The binder covers a patch of bacterial enoyl-CoA hydratase made of two helical stretches and their neighboring loops. One helix presents a glutamate beside valine and methionine, and the other presents a leucine and adjacent alanines. The loops supply threonines, prolines, a phenylalanine and an arginine, along with backbone groups available for hydrogen bonding.

Target sequence: MSTAVESVFYVGRSETFRKVITEGEAVMYAGLVGDTTTPPTGTGLAEAAAFRLQVNPLLMAGIIGGLLNTHLPGAGAQCLNIQCEFLAPILAGDVIETSVELIELNEEKHLATFRADCYNQNHHQVLTAQAVMLMPH

The starting design is a 63-residue minibinder that meets this surface with two helices.

Starting sequence: MSMIEFLERYLRWFESLLEEFEKQGLTNTPEYKRLKRYYRAVLKIYEAQKAIEEKLEGGEGSH

Computed backbone of the complex, before any changes:
């Protein structure tokens, strides 16, 4: 890896992360953000068979923000905006694989745009996002 | 709604569902195991929250 030090940030640089969204995280985030809508009603086997603990998908946007701050681009960069499309439900227990890729770099303005793409364990895309980061300079 | 009230509502609801499976002898089903996982996760958070609340109350009124 003879020249990577000189080209730390370049268009196409990417990293991939894997995280289980636990049941506890789903419930705790719901409570934290006030997403405490009335629980389902009914106590029968049909309700139990149909019930899946869903994740407020904005939790995943927050996780992406954490990845941006700690991994790529990492410490020193500041998120200026993030735009998300929520493509499919996220359920508690899902294993989410997130790819973060640098797709645009403006060195004069110290701005970098990253795309994050999230897939569940069944290879269905659940979220796509773009974030503009103010890079350290 | 408080975080504790939110957790209690879900705990009561999961307990009712789990009890129905147990009454019918269906505890070796994927549905029961999934609901049990949900229940344990919520219970763990609830107990942690209650423990913090009890420490704060006990520390203020003991003497």
């Amino acid at each position: 890896m003879s020249t990577a030090v000189e080209s730390v940030f370049y268009v196409g640089r990417s990293e991939t992360f894997r995280k289980v969204i636990t049941e506890g995280e789903a419930v705790m985030y719901a409570g934290l953000v006030g997403d405490t809508t009335t629980p389902p009603t009914g106590t029968g086997l049909a309700e139990a068979a149909a019930f899946r603990l869903q994740v407020n998908p904005l939790l995943m946007a927050g996780i992406i923000g954490g990845l941006l701050n700690t991994h790529l681009p990492g410490a020193g960069a500041q998120c200026l905006n993030i735009q998300c499309e929520f493509l499919a439900p996220i359920l508690a227990g899902d294993v989410i694989e997130t790819s973060v890729e640098l797709i645009e770099l403006n060195e004069e303005k110290h701005l970098a745009t990253f795309r994050a793409d999230c897939y569940n364990q069944n290879h269905h895309q659940v979220l796509t996002a773009q974030a503009v980061m103010l890079m350290p300079h | 709604m408080s975080m504790i009230e939110f957790l209690e509502r879900y705990l009561r609801w999961f307990e009712s569902l789990l009890e129905e499976f147990e009454k019918q002898g269906l505890t070796n089903t994927p549905e029961y195991k999934r609901l049990k996982r949900y229940y344990r996760a919520v219970l763990k958070i609830y107990e942690a929250q209650k423990a913090i609340e009890e420490k704060l109350e006990g520390g203020e009124g003991s003497h």

All structures and changes in binding described here come from computational modelling of the interface, and none is measured. Each design adds one or two swaps to the baseline, meaning the best design up to that point.

When it comes to L35V with R37M, predicted binding gets far worse. In the starting design, both positions lie on the binder's second helix, where L35 rests against target A48 and R37 forms a salt bridge with target E23. Valine has a shorter reach than leucine, and methionine has no charge to pair with glutamate. Either could matter, but this variant cannot be placed reliably on the target, and the starting design remains the baseline.

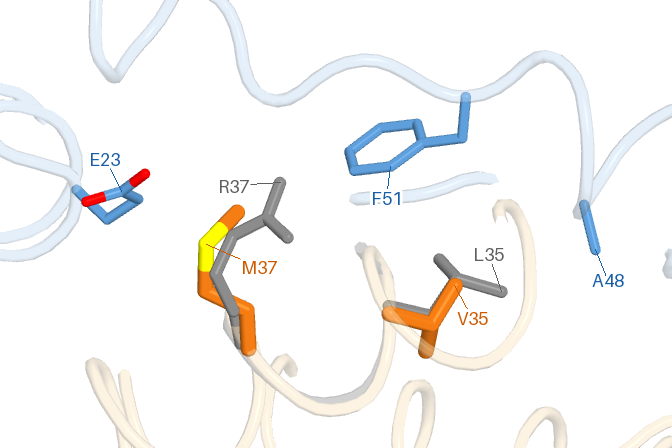
L35V and R37M near target E23, A48 and F51, with old side chains in gray, new ones in orange and target residues in blue. Here and below, any dashes link polar atoms that lie close in one sampled model; some don't hold up in repeat predictions, and the text doesn't count them.

Applied to the first helix, F14E with L17Y is predicted to be detrimental to binding. Binder F14 normally lies against target F51, and binder L17 against target T43 and A48. The new arrangement is uncertain, though a charge beside the target's aromatic ring and a bulky tyrosine in leucine's space are both plausible liabilities.

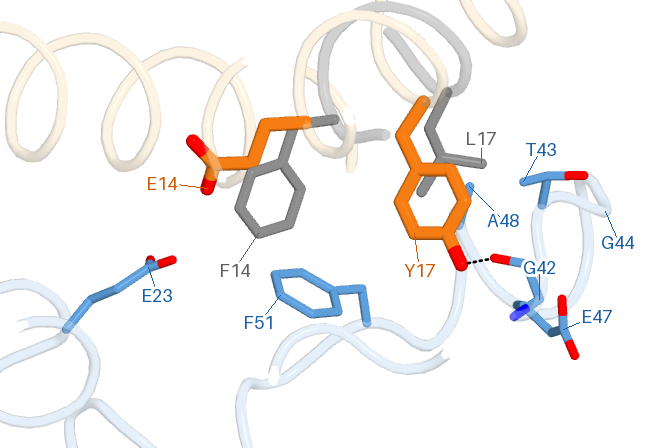
F14E and L17Y, with target residues including T43, A48 and F51.

Next is the binder carrying Y38Q, which greatly underperforms the baseline in modelled binding. From the second helix, Y38 contacts target E23, F51, R52 and L53 and hydrogen bonds to the L53 backbone. No dependable placement emerges for the variant. Glutamine can form hydrogen bonds but lacks the broad ring, which probably helps tie these parts of the target to the binder.

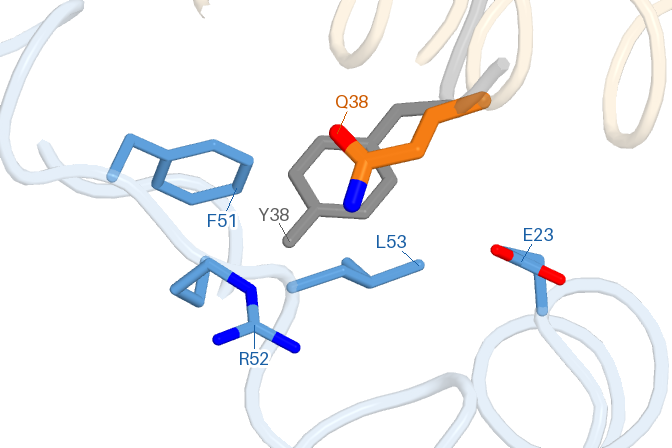
Y38Q among target E23, F51, R52 and L53.

With R34D and I45T, both on the second helix, computed binding falls steeply. Binder R34 hydrogen bonds to the backbone of target A49 and F51 and lies along target R52 despite their shared positive charge, while binder I45 covers target G24 and M28. Aspartate removes the like-charge pairing but cannot donate those bonds, and threonine offers less nonpolar surface. The variant's position is unresolved, so these explanations are tentative.

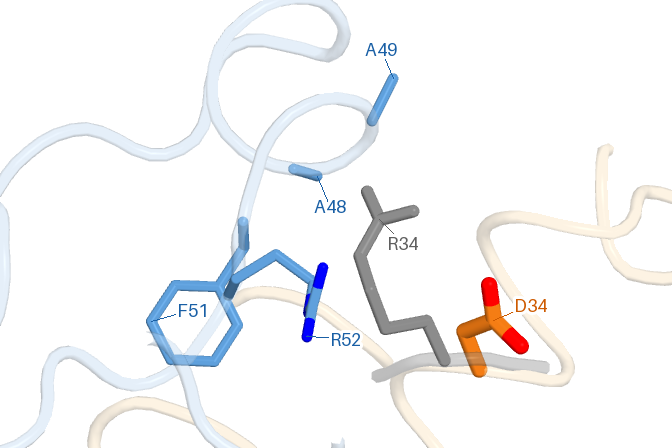
R34D beside target A48, A49, F51 and R52.

Introduced together, Y10W and G61P are predicted to benefit binding. On the first helix, Y10 contacts only target P39, whereas W10 spreads across target T38, P39, P40 and F51 and hydrogen bonds to the T37 backbone. The large indole suits a surface of proline and phenylalanine rings. Binder position 61, in a loop, makes no lasting target contact before or after, so tryptophan is the likelier contributor, although the swaps are not tested separately. Both enter the baseline.

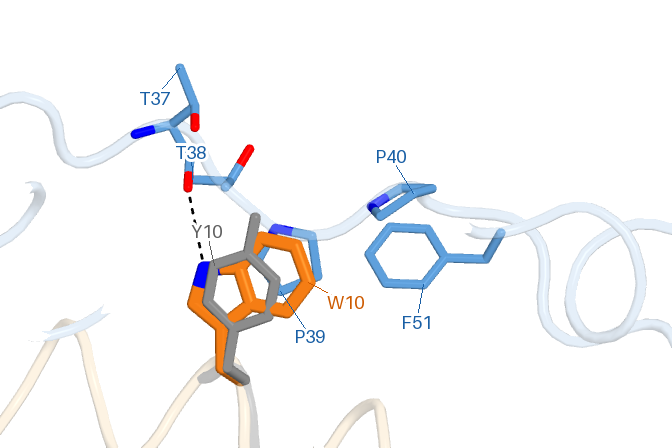
Y10W with target T37, T38, P39, P40 and F51.

The binder carrying F6R underperforms this baseline in predicted binding. On the first helix, F6 lies over target A30, G31 and T36. Arginine keeps only T36, adding a hydrogen bond to its backbone. Elsewhere, binder W10 and A41 gain contact with target T37 and V27, respectively, and binder I45 loses target G24. These mixed changes do not clearly explain the decline, and the design is set aside.

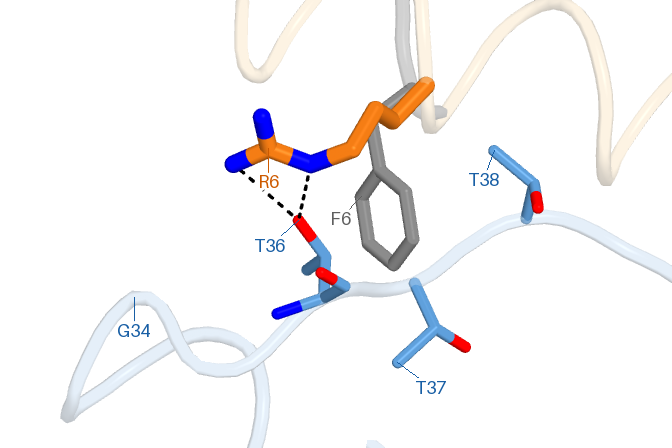
F6R near target G34, T36, T37 and T38, with the old binder overlaid on the new pose.

As for I45L, predicted binding stays about where it was. Leucine at this second-helix position retains isoleucine's contacts with target V27 and M28 and gives up G24. The two side chains match in size and nonpolar character, which apparently matters more here than their branching. The baseline keeps I45.

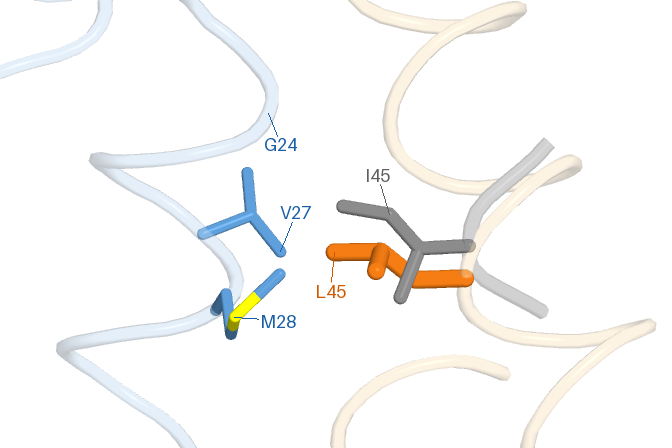
I45L beside target G24, V27 and M28.

Applied to the baseline, S16I with Y38I is predicted to be highly detrimental to binding. Binder S16, on the first helix, only grazes target T43, whereas binder Y38 sits among target E23, F51, R52 and L53. The variant has no trustworthy bound arrangement. Given the result for Y38Q, losing the tyrosine is the more likely cause, since isoleucine has neither its ring nor its hydroxyl.

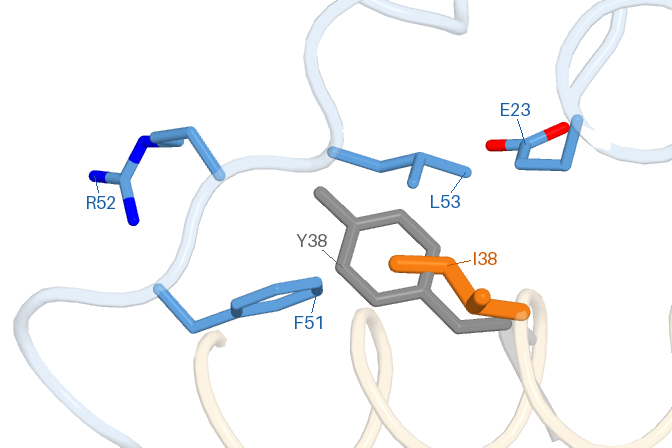
Y38I with target E23, F51, R52 and L53.

Here the binder carries F6R with L17V, and it outperforms the baseline in modelled binding. R6 gives up phenylalanine's contacts with target A30 and G31, hydrogen bonds to target T36 and lies against T36 and T37. V17 meets target T43 and A48, just as leucine does. Binder M3 gains target T36 and binder loop residue L26 gains target L45, while binder I45 loses target G24. Because F6R alone is unfavorable on the same baseline, L17V makes the difference in this pairing, perhaps by letting the first helix settle differently. Both swaps are carried forward.

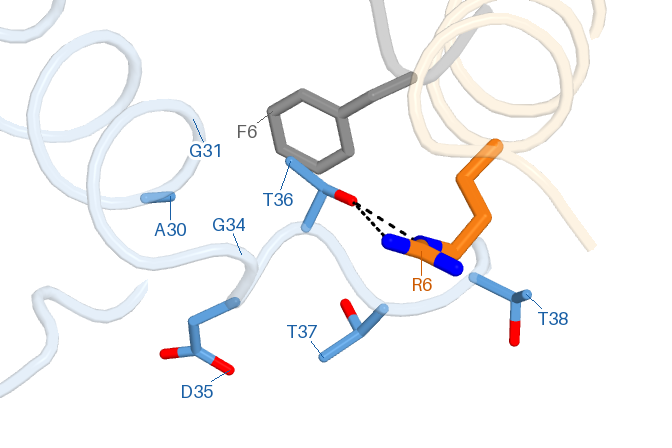
F6R with target residues including A30, G31, T36 and T37.

In the case of E20D with L35G, expected binding becomes much weaker. Binder E20, on the first helix, leans on target L45, and binder L35 on target A48. Aspartate shortens one side chain, while glycine removes the other and tends to destabilize helices. The modelled complex is too uncertain to show which effect matters.

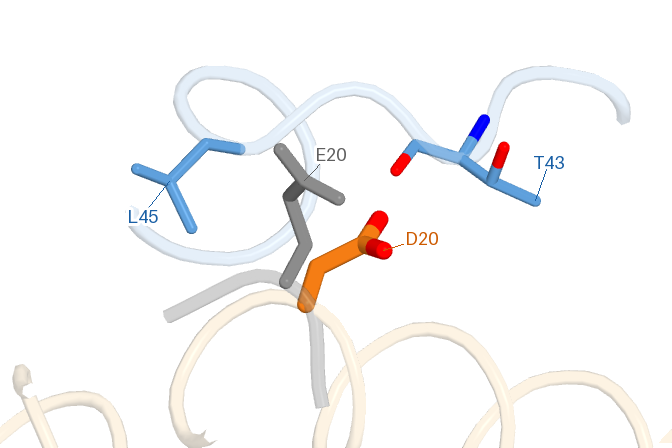
E20D near target T43 and L45.

Made together, F21M and R37I are predicted to harm binding severely. On the first helix, F21 spans target L45 and A49, but methionine reaches only L45. Binder I37 still touches target E23, without arginine's salt bridge. The effects spread, as binder M3 loses target T36, binder F14 loses target F51, and binder Y38 trades target R52 for V27 and A92. Both the missing ring and the missing charge may contribute.

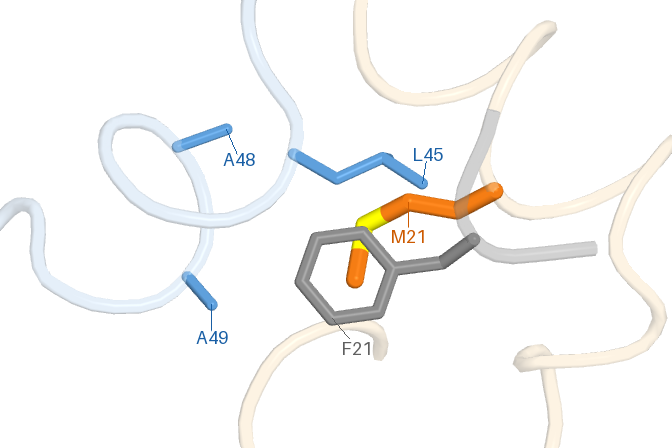
F21M beside target L45, A48 and A49.

The design with F21W and L35N falls short of the baseline in computed binding. W21 keeps target L45 and A49 and adds A48, while N35 replaces leucine's nonpolar contact with target A48 by a hydrogen bond to its backbone. Binder L26 loses target L45. The new contacts may not repay the cost of placing a polar amide in a nonpolar patch, though the larger ring could also be responsible.

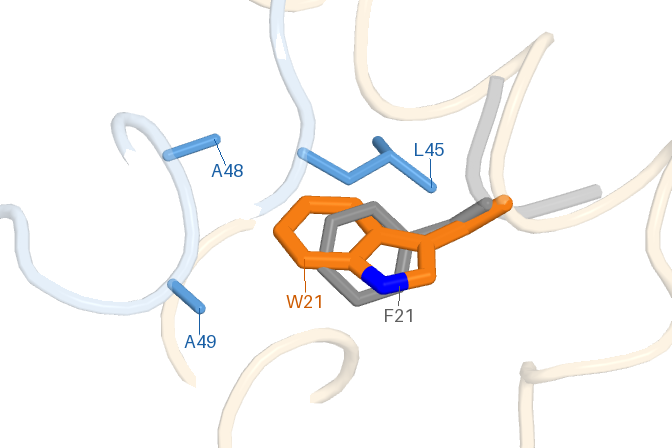
F21W with target L45, A48 and A49.

When it comes to Q24R with R37P, predicted binding gets far worse. In the baseline, Q24 on the first helix touches target L45, and binder R37 pairs with target E23. The variant's contacts cannot be assigned with confidence. Proline removes the charge at position 37 and probably distorts the second helix, while the effect of Q24R cannot be separated out.

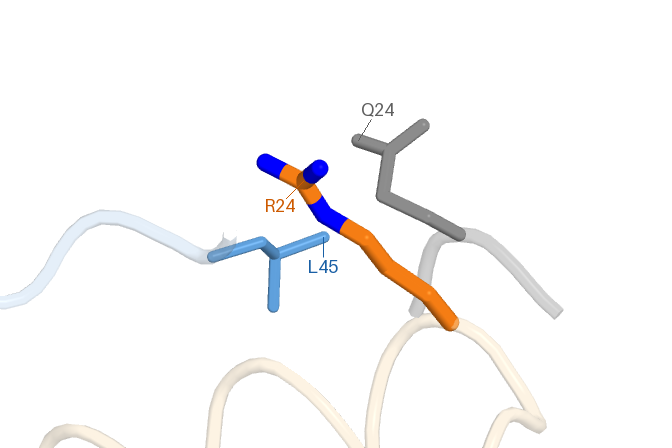
Q24R next to target L45.

Applied to the current baseline, Y38Q is predicted to be strongly detrimental to binding. This time the contacts can be followed. Glutamine retains target E23 but loses F51, R52 and L53, including the backbone hydrogen bond, and binder M3 parts from target T36. This supports the inference that tyrosine is valuable for bridging the target's helix and loop.

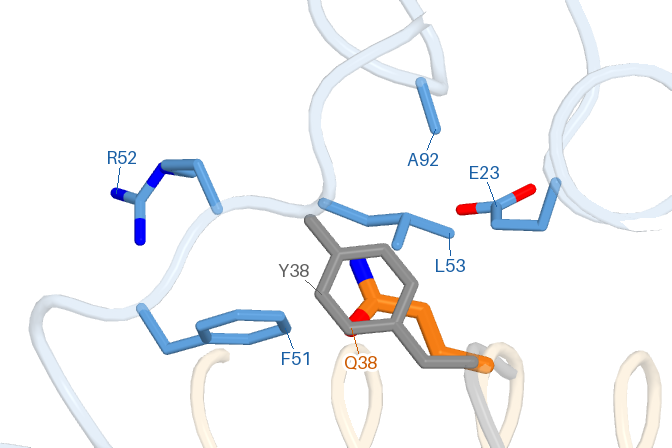
Y38Q among target E23, F51, R52, L53 and A92.

The binder carrying W10N trails the baseline by a wide margin in modelled binding. In this baseline, W10 hydrogen bonds to the backbone of target T36 and T37 and covers T38, P39, P40 and F51. Asparagine preserves only the T37 bond and the P39 contact. Binder R9, L26 and A41 also lose target P39, L45 and E23, respectively. A hydrogen bond alone seems a poor substitute for the indole's broad surface.

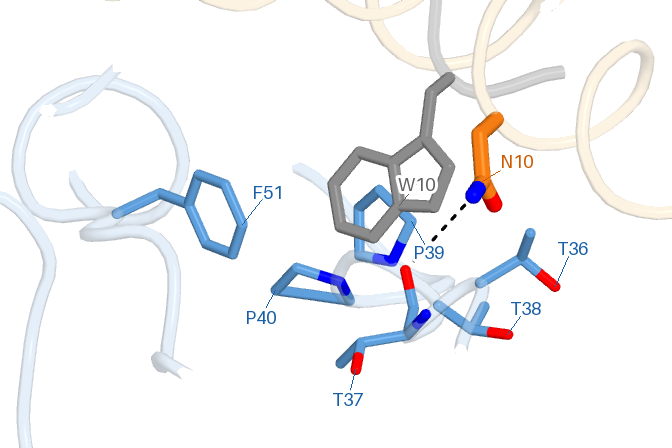
W10N with target T36 through P40 and F51.

With R34Y, computed binding drops sharply. Arginine's hydrogen bond to the target A49 backbone and its contact with target R52 disappear, and tyrosine merely brushes target E23. Binder Y38 exchanges target R52 for A92, while binder A41 and I45 lose target E23 and V27, respectively. Arginine's reach and hydrogen bonding appear to outweigh any repulsion from the nearby positive charge.

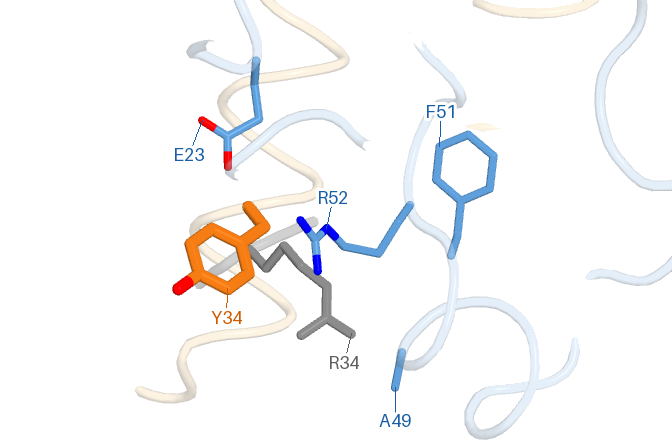
R34Y near target E23, A49, F51 and R52.

Placed near the start of the first helix, M3E is predicted to be beneficial for binding. Methionine touches target G31 and T36, whereas glutamate lets go of G31 and adds a hydrogen bond to its contact with T36. A polar partner plausibly suits this threonine, and a negative charge near a helix's amino terminus may also stabilize the binder. The swap joins the baseline.

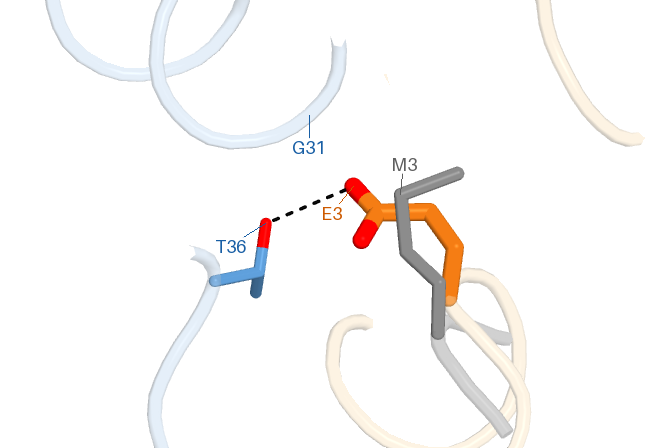
M3E beside target G31 and T36.

Next is the binder carrying F14L with V17A, which greatly underperforms the baseline in predicted binding. L14 loses phenylalanine's contact with target F51 and finds no stable replacement. A17 only skims target A48, where valine meets both T43 and A48. Among other shifts, binder F21 gains target A48 and binder Y38 loses target R52. Shrinking both side chains probably leaves this face of the first helix underfilled, and neither swap is kept.

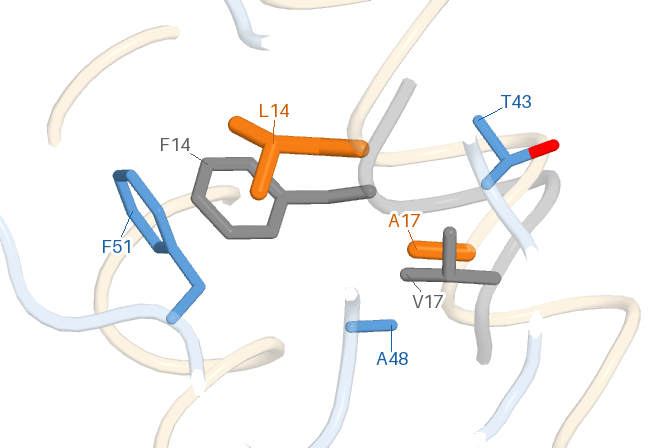
F14L and V17A with target T43, A48 and F51.

The best design overall carries M3E, F6R, Y10W, L17V and G61P. Its predicted binding is far better than that of the starting design, and its interface is modelled with confidence.

Final sequence: MSEIERLERWLRWFESVLEEFEKQGLTNTPEYKRLKRYYRAVLKIYEAQKAIEEKLEGGEPSH

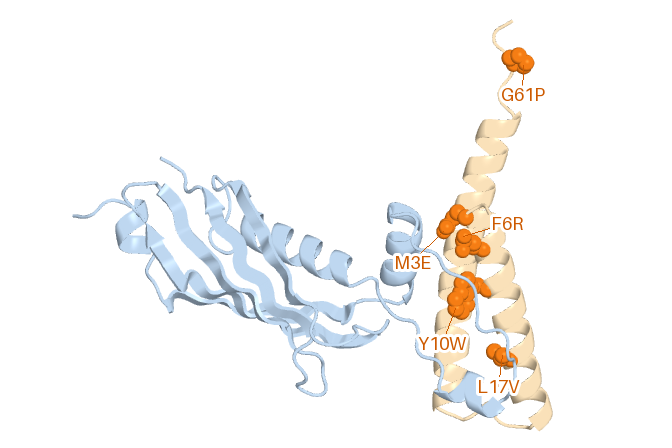
The whole final complex, with the target in pale blue, the binder in pale orange and side chains that differ from the start as orange spheres.

Against this target, the predictions favor large aromatic side chains that cover the loops while hydrogen bonding to their backbone. The clearest cases are binder W10, over target T37 to P40 and F51, and binder Y38, between target E23 and the stretch from F51 to L53. Binder W13 makes similar contacts, although no swap tests it. Arginine is favored at binder position 34, where it reaches the backbone of target A49 and F51 despite the neighboring target R52. Target T36 is well served by hydrogen bonds from binder E3 and R6, with the caveat that R6 is favorable only in the company of V17.

Evidence from paired swaps is less direct, but it favors a positive charge at binder position 37 facing target E23, phenylalanine at 14 facing target F51, and nonpolar binder V17, F21 and L35 around target L45, A48 and A49. Binder position 45 accepts isoleucine or leucine against target V27 and M28. The predictions argue against replacing the rings at binder positions 10 and 38 with smaller side chains, giving up the arginines at 34 and 37, making the nonpolar contacts polar or very small, and putting glycine or proline into the second helix.